An arginine in a loop of the target, a KaiC-like domain-containing protein from the Asgard group, offered a binder both a positive charge and a long side chain to pack against. The rest of the site mixed tyrosines, leucines and methionines with a few other charged residues. The starting design was a helical minibinder of 73 residues. All structures and changes in binding described here were predicted by computation, and none was measured.

Target sequence: MHLNELVINTGGLYVPNWKAIFEDLKTSEQTFTVYLRYMQKDTLAKIINVRVFEVHDDYVKLENPSGFGILAYEDVLYLVIPKM

Starting binder sequence: DEEEEEEEESRREIIRIVEFFIRQLKEAAEEGNKRAVRYYYREIRWLINAAPPDLSEEIRRILREVIRELGLD

Modelled complex:
Amino acid sequence: MHLNELVINTGGLYVPNWKAIFEDLKTSEQTFTVYLRYMQKDTLAKIINVRVFEVHDDYVKLENPSGFGILAYEDVLYLVIPKM
Amino acid sequence: DEEEEEEEESRREIIRIVEFFIRQLKEAAEEGNKRAVRYYYREIRWLINAAPPDLSEEIRRILREVIRELGLD
């Protein structure tokens, strides 16, 4: 199985509607990579191979096999959603 | 050198993200959508300010050229 990186960033109000985007990703049960608004040692921070667990008004719970984490929408820079 | 490979991959990822934001900025400008232009400009500026100096200089050069091309001063 090959995953193609597909960049989506759509904002209905000139800012991405992250809640709606994550709701769609939850419904489709897709895995994706999130790039964060943070640099660590000259490397852009990212969270790879996560799925949406819960979507809330201003944050999302993401999961992978090891556990889950909470991510505020304001910390999201960019998403990469592999093609199926 | 595993650390160097991660940094090089990250630099390529940053350029890819900048190129996407530039495409969105151009589309927004063509539509007259000033709010979207400002949003994508700010995202590119964040990357310029956060990236390593040599990469920031490259991104700044790219952005300056796009702004001139679009007549945005």

The binder initially engaged the site mainly through its first two helices, with its E43 and W46 meeting that arginine, R37. Each candidate was made by editing the reference, the best binder so far, and was then compared with it.

The first candidate combined F20D and E43Q. In helix 1, F20 had rested on target Y78, while E43 in helix 2 had formed a salt bridge with target R37. The modelled interface improved, and both edits entered the reference. D20 kept the packing on Y78 and added a hydrogen bond, Q43 hydrogen-bonded to R37, and binder L47 gained contact with target L77. A polar partner may have suited the tyrosine's hydroxyl group, although neither edit was tested alone.

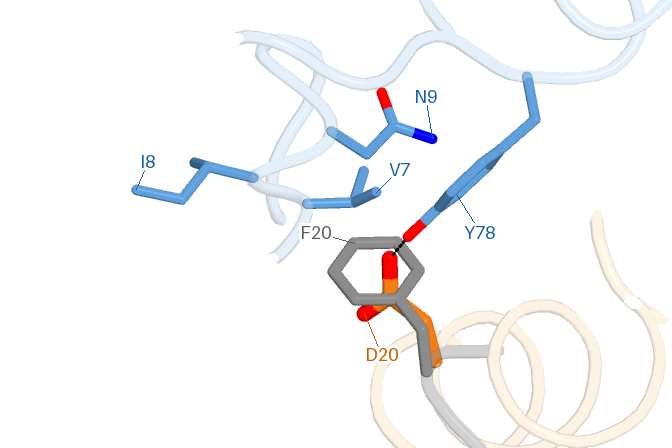
F20D beside target V7, I8, N9 and Y78, with the old side chain in gray, the new one in orange and target residues in blue. Here and below, any dashes link polar atoms that lie close in one sampled model; a bond that most other predictions lack is treated as absent in the text.

Next came D20N, at the hydrogen bond to target Y78, and W46F, at the helix 2 tryptophan lying against target R37, Y38, L44 and L77. This candidate underperformed badly in silico and was set aside. Both new residues kept their predecessors' partners, but the binder shifted, and its S10 and I14 lost contacts with the target loop bearing M39 and L44. The smaller ring perhaps seated the binder differently, though the loss of charge at position 20 could also have contributed.

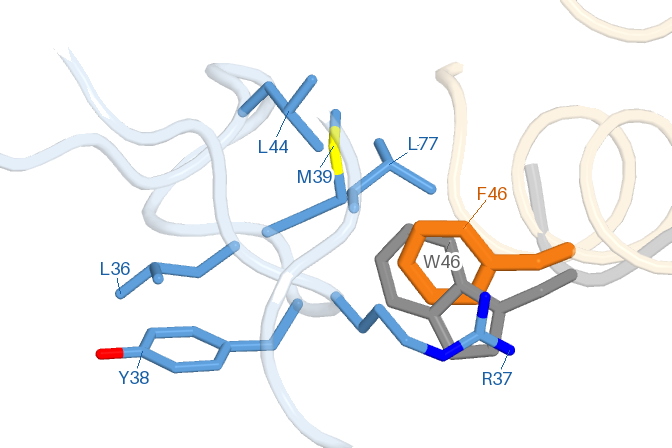
W46F among target R37, Y38, L44 and L77.

The third candidate shortened two helix 1 residues through S10G and Q24N. S10 had touched target T43 and hydrogen-bonded to the backbone of L44, and Q24 had reached target G12. The modelled interface deteriorated sharply, so the reference stood. Neither replacement held a lasting contact, the binder moved, and its E13 lost a hydrogen bond to target Y35. Lost reach and glycine's tendency to loosen helices were both plausible causes.

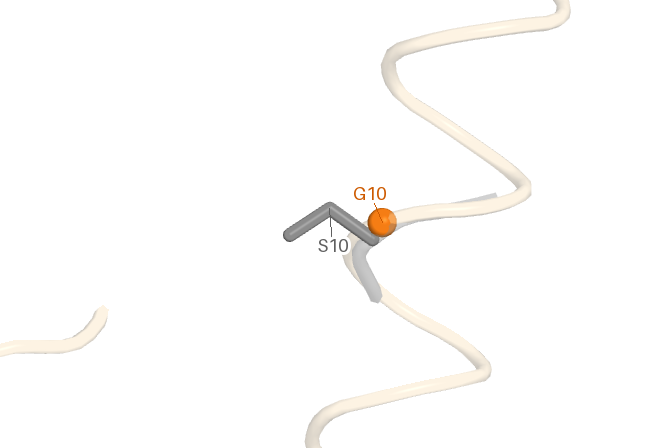
S10G, with the old binder laid onto the new pose.

E27S and W46Q altered a helix 1 glutamate that had only grazed target L13 and the tryptophan spanning target R37, Y38, L44 and L77. In silico, the pair underperformed by a wide margin and was discarded. The binder could no longer be placed reliably, leaving no new contacts to interpret. Since E27 had been peripheral, removal of the broad aromatic surface seemed the likelier cause.

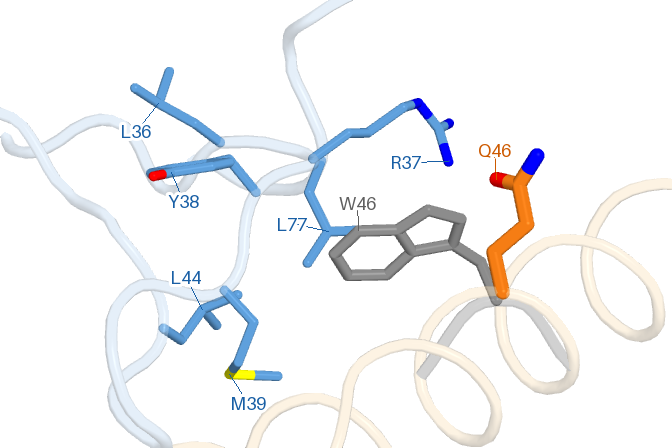
W46Q, laid onto the earlier design's pose, with target R37, Y38, L44 and L77.

The fifth candidate carried A50E and P52S. A50 in helix 2 had contacted target M39, and P52 in the following loop had lain against target D42. It outperformed the reference in silico and took its place. E50 still packed against M39, while S52 hydrogen-bonded to D42 through both backbone and side chain. In the shifted pose, binder R11 formed a salt bridge with D42, S10 traded its hydrogen bond to target L44 for one to T43, and L47 left target L77. Serine offers a hydroxyl and a backbone NH, both absent from proline, which probably suited the aspartate, though A50E may have shared the credit.

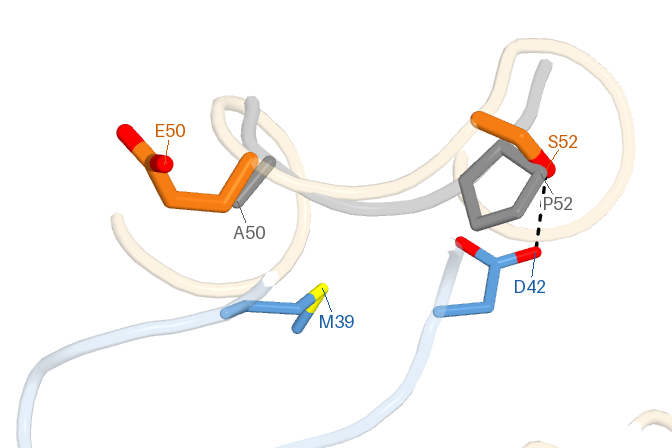
P52S and A50E with target M39 and D42, the old binder laid onto the new pose.

R38H was then paired with W46Q. In helix 2, R38 had touched target T10 and hydrogen-bonded to the backbone of G12, while W46 had covered the patch around target R37 and L77. The modelled interface deteriorated, and neither edit was kept. H38 found no stable partner, and Q46 offered only a hydrogen bond to R37. Binder Y39 also bonded to R37, while L47 lost target L44. The new polar contacts apparently could not replace the lost packing.

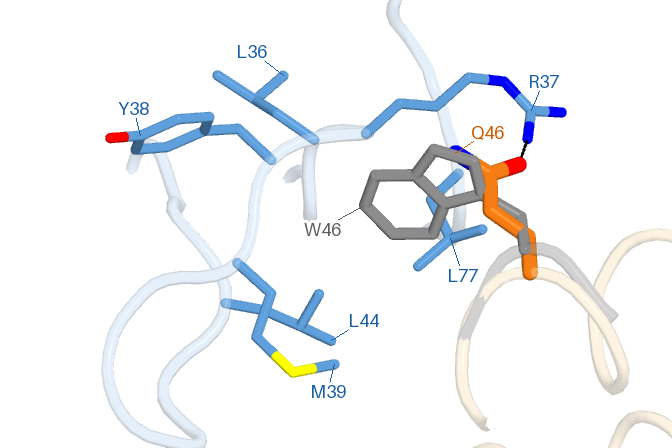
W46Q amid target R37, Y38, L44 and L77.

In the seventh candidate, F21W enlarged a helix 1 ring that had sat against target L77 and Y78, and L55V trimmed a helix 3 residue touching target D42. The result underperformed in silico and was dropped. Both replacements retained the same partners, and binder R38 gained a hydrogen bond to the backbone of target V7, so the contacts did not explain the decline.

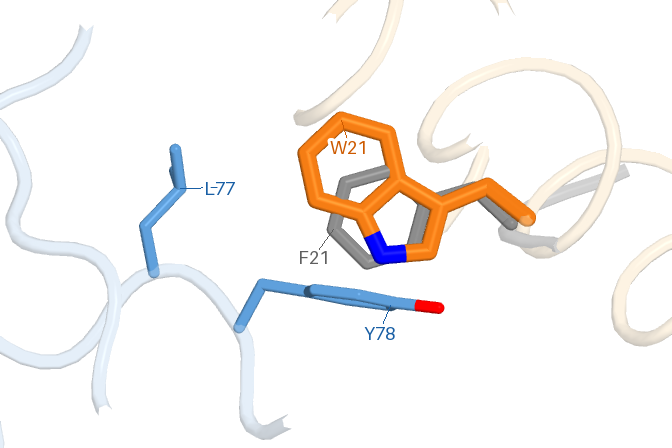
F21W next to target L77 and Y78.

R38A removed the side chain that had met target T10 and G12, and D73R reversed the charge of the binder's terminal residue, which had brushed target H2. The modelled interface was essentially unchanged, and the reference was retained. A38 settled against target V7, whereas R73 made no persistent contact. The arginine's hydrogen bond at position 38 therefore appeared dispensable.

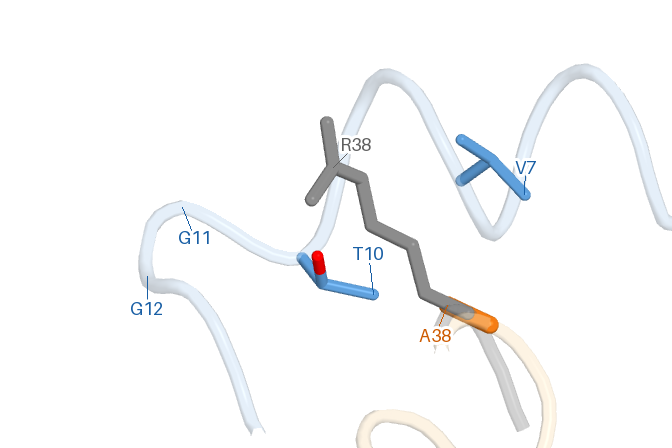
R38A near target V7, T10, G11 and G12.

The ninth candidate joined Q43E to E50F, changing the helix 2 residues that had hydrogen-bonded to target R37 and leaned on target M39, respectively. It underperformed in silico and went no further. E43 restored the original salt bridge, F50 lay against M39, and binder W46 also reached that methionine. Together with the first candidate, this suggested that a charge pair with R37 offered no advantage over a neutral hydrogen bond, perhaps because burying charges is costly. A second edit complicated both comparisons.

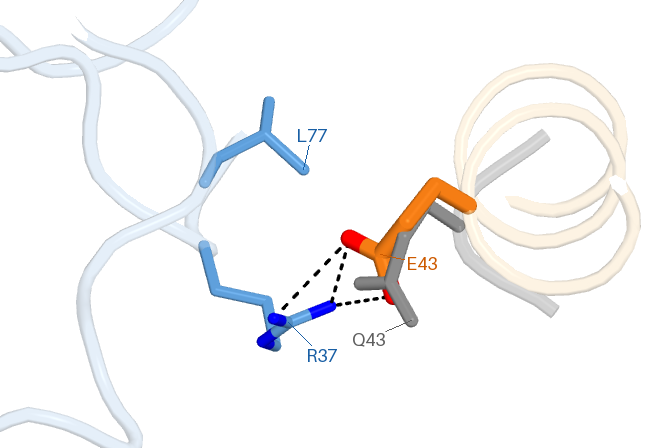
Q43E with target R37 and L77.

E50Q and L55R followed, at positions that had contacted target M39 and D42, respectively. With these edits the modelled interface deteriorated, leaving the reference in place. Q50 stayed on M39, but R55 scarcely reached D42. Binder R11 lost its packing and salt bridge with that aspartate, and S10 no longer packed against target T43. A second arginine near D42 may have disturbed the existing pairing.

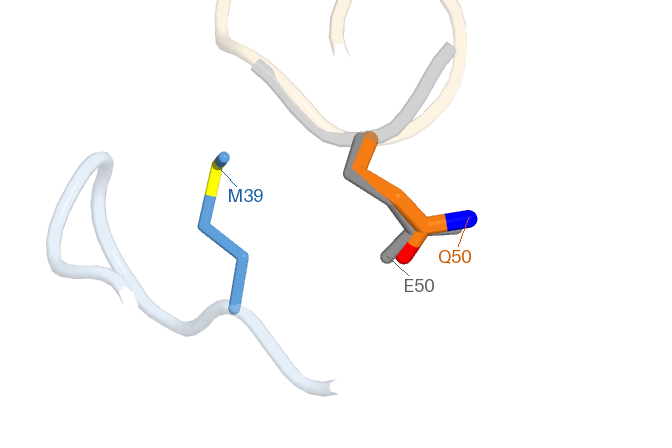
E50Q beside target M39, with the old binder superposed on the new pose.

The eleventh candidate introduced L47N and E50T into helix 2, where L47 had packed against target L44 and E50 against M39. It underperformed severely in silico and was rejected. No dependable binding arrangement emerged. Asparagine may have removed hydrophobic support, and both new residues favor helices less than those they replaced, but these explanations remained conjectural.

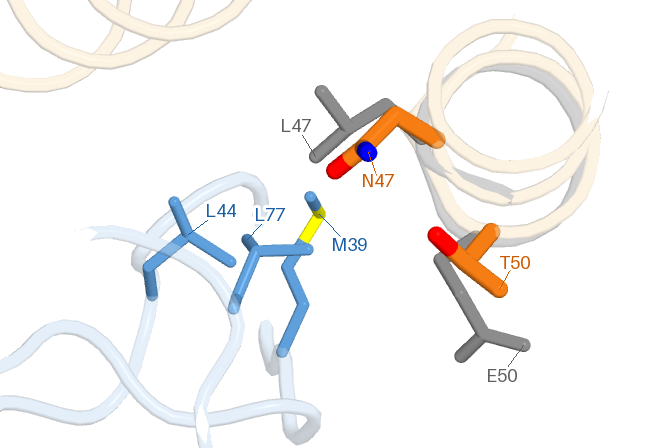
E50T and L47N, laid onto the earlier design's pose, with target M39, L44 and L77.

E13Y was tried together with E50M. E13 in helix 1 had packed against and hydrogen-bonded to target Y35 while forming a salt bridge with K46, and E50 had rested on target M39. A large deterioration of the modelled interface ruled the pair out. Y13 preserved only the packing on Y35, and M50 remained on M39. Binder I17 lost Y35 and L47 lost target L44, although E3 gained a salt bridge with target K41. Losing the carboxylate that served both Y35 and K46 was a likely contributor.

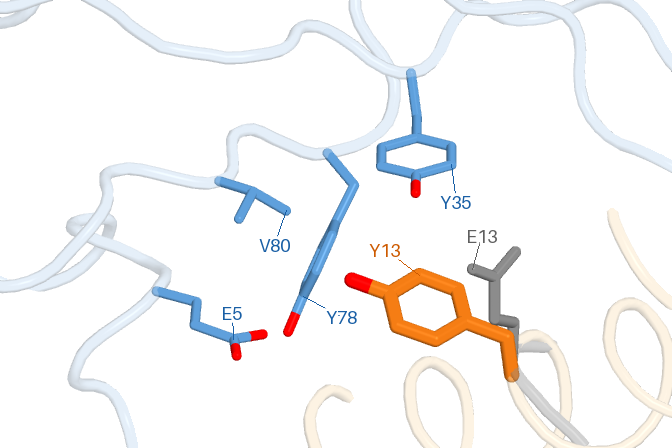
E13Y with target E5, Y35, Y78 and V80, the old binder laid onto the new pose.

The thirteenth candidate contained R38V, at the contact with target T10 and G12, and Q43S, at the hydrogen bond to target R37. It performed about as well as the reference in silico and was not adopted. V38 nestled against target L6, V7 and T10, while S43 and binder Y39 both hydrogen-bonded to R37. Nonpolar packing seemed sufficient at position 38, as did a smaller polar group at position 43.

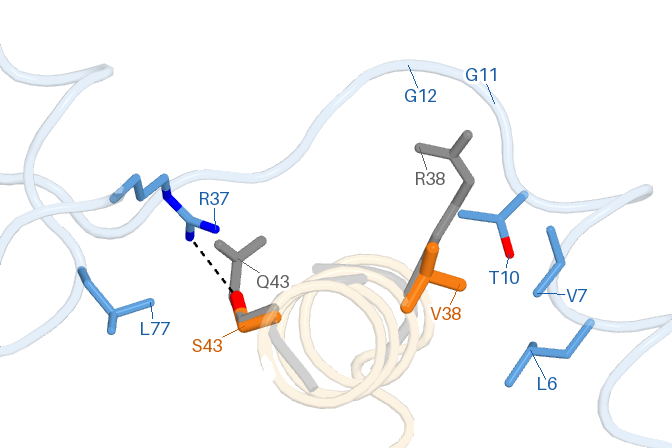
R38V and Q43S with target L6, V7, T10 and R37.

R11N and I14L both fell in helix 1. R11 had formed a salt bridge with target D42, and I14 had fitted against target M39, D42 and L44. The modelled interface deteriorated, and the edits were abandoned. N11 made only glancing contact with D42, and L14 retained M39 alone. As the binder shifted, its S10 bonded to the backbone of D42, but its R35 and Y39 lost target Y14. Either the missing charge or leucine's different branching could have unsettled the fit.

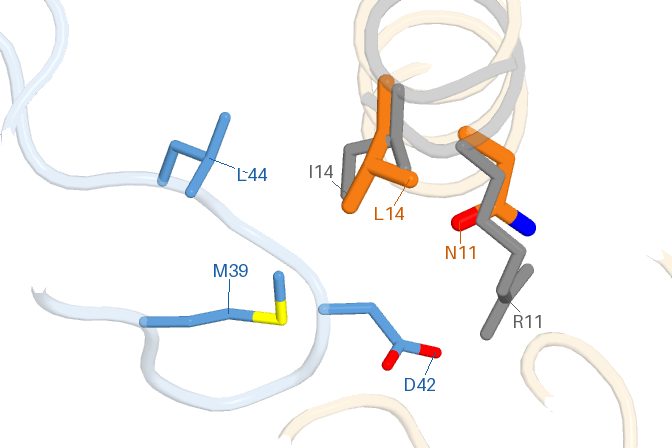
I14L and R11N with target M39, D42 and L44, the old binder superposed on the new pose.

In the fifteenth candidate, E13D shortened the acid that had engaged target Y35 and K46, and A36K lengthened a helix 2 residue touching target Y14. The pair outperformed the reference in silico and was carried forward. D13 preserved the glutamate's interactions, and K36 still lay against Y14. Binder S10 exchanged its hydrogen bond to target T43 for bonds to the backbone of D42 and L44, while I14 lost D42 and L47 lost L44. The shorter acid may have adjusted the seating of helix 1, or lysine may have covered the tyrosine ring better, but the effects could not be separated.

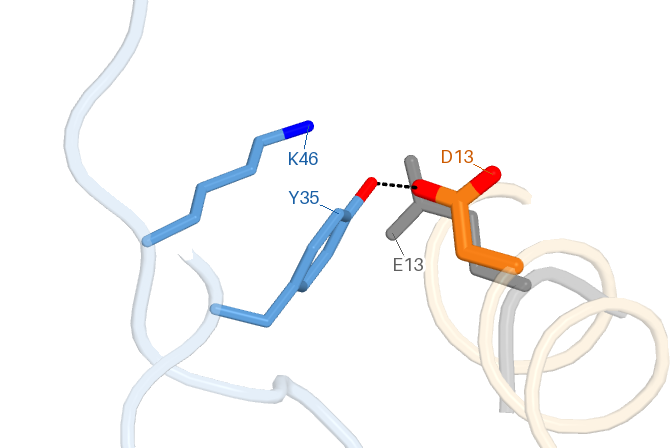
E13D with target Y35 and K46.

S10G and R38V were then combined. S10 had hydrogen-bonded to the target backbone at D42 and L44, and R38 had touched target L6 and V7 while bonding to the backbone of G12. The modelled interface held roughly level, and the reference remained. G10 only skimmed target D42 and T43, V38 kept L6 and V7, and binder K34 lost target M1. New contacts may have compensated, since binder R11 formed a backbone hydrogen bond with D42, I14 regained D42, and E7 reached target K41. The third candidate's decline might thus have reflected Q24N or the earlier sequence context.

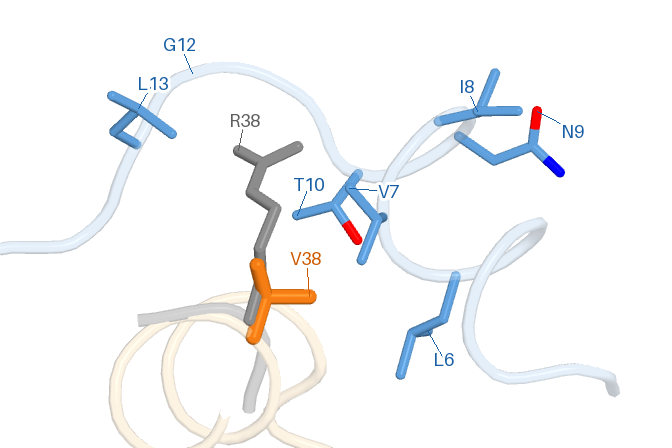
R38V among target L6, V7, T10 and G12.

The best design overall was the fifteenth candidate, carrying E13D, F20D, A36K, E43Q, A50E and P52S. It far outperformed the starting design in silico, and its interface was predicted with confidence.

Final binder sequence: DEEEEEEEESRRDIIRIVEDFIRQLKEAAEEGNKRKVRYYYRQIRWLINEASPDLSEEIRRILREVIRELGLD

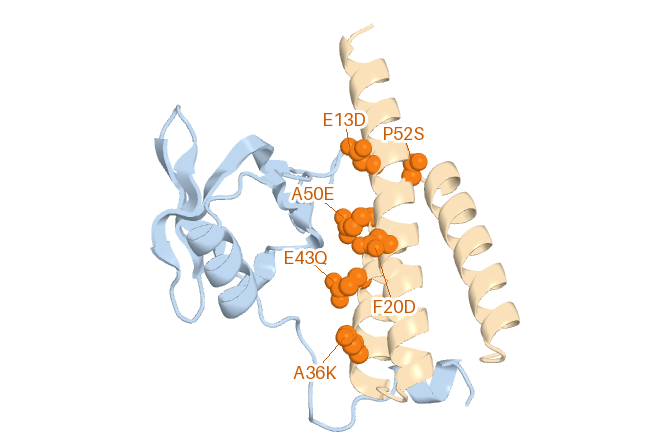
The whole final complex, with the target in pale blue, the binder in pale orange and side chains that differ from the start as orange spheres.

Taken together, the predictions favored a hydrophobic center with tryptophan at binder position 46 against target R37, Y38, L44 and L77, supported by binder I14, I17, F21 and L47. Around it, they favored a short acid at position 13 for target Y35 and K46, aspartate at 20 for target Y78, and a neutral hydrogen-bonding residue at 43 for target R37. Target D42 was best served by binder R11, S52 and L55, and the preferred design also placed E50 on target M39 and K36 on target Y14. Position 38 tolerated alanine or valine, whereas glycine at 10 was tolerated in only one of two settings.

Because the edits came in pairs, these individual preferences remained inferences. Within that limit, the predictions argued against shrinking W46, enlarging F21, making L47 polar, replacing the acids at 13 and 50, altering R11 and I14 together, or directing a second arginine toward target D42.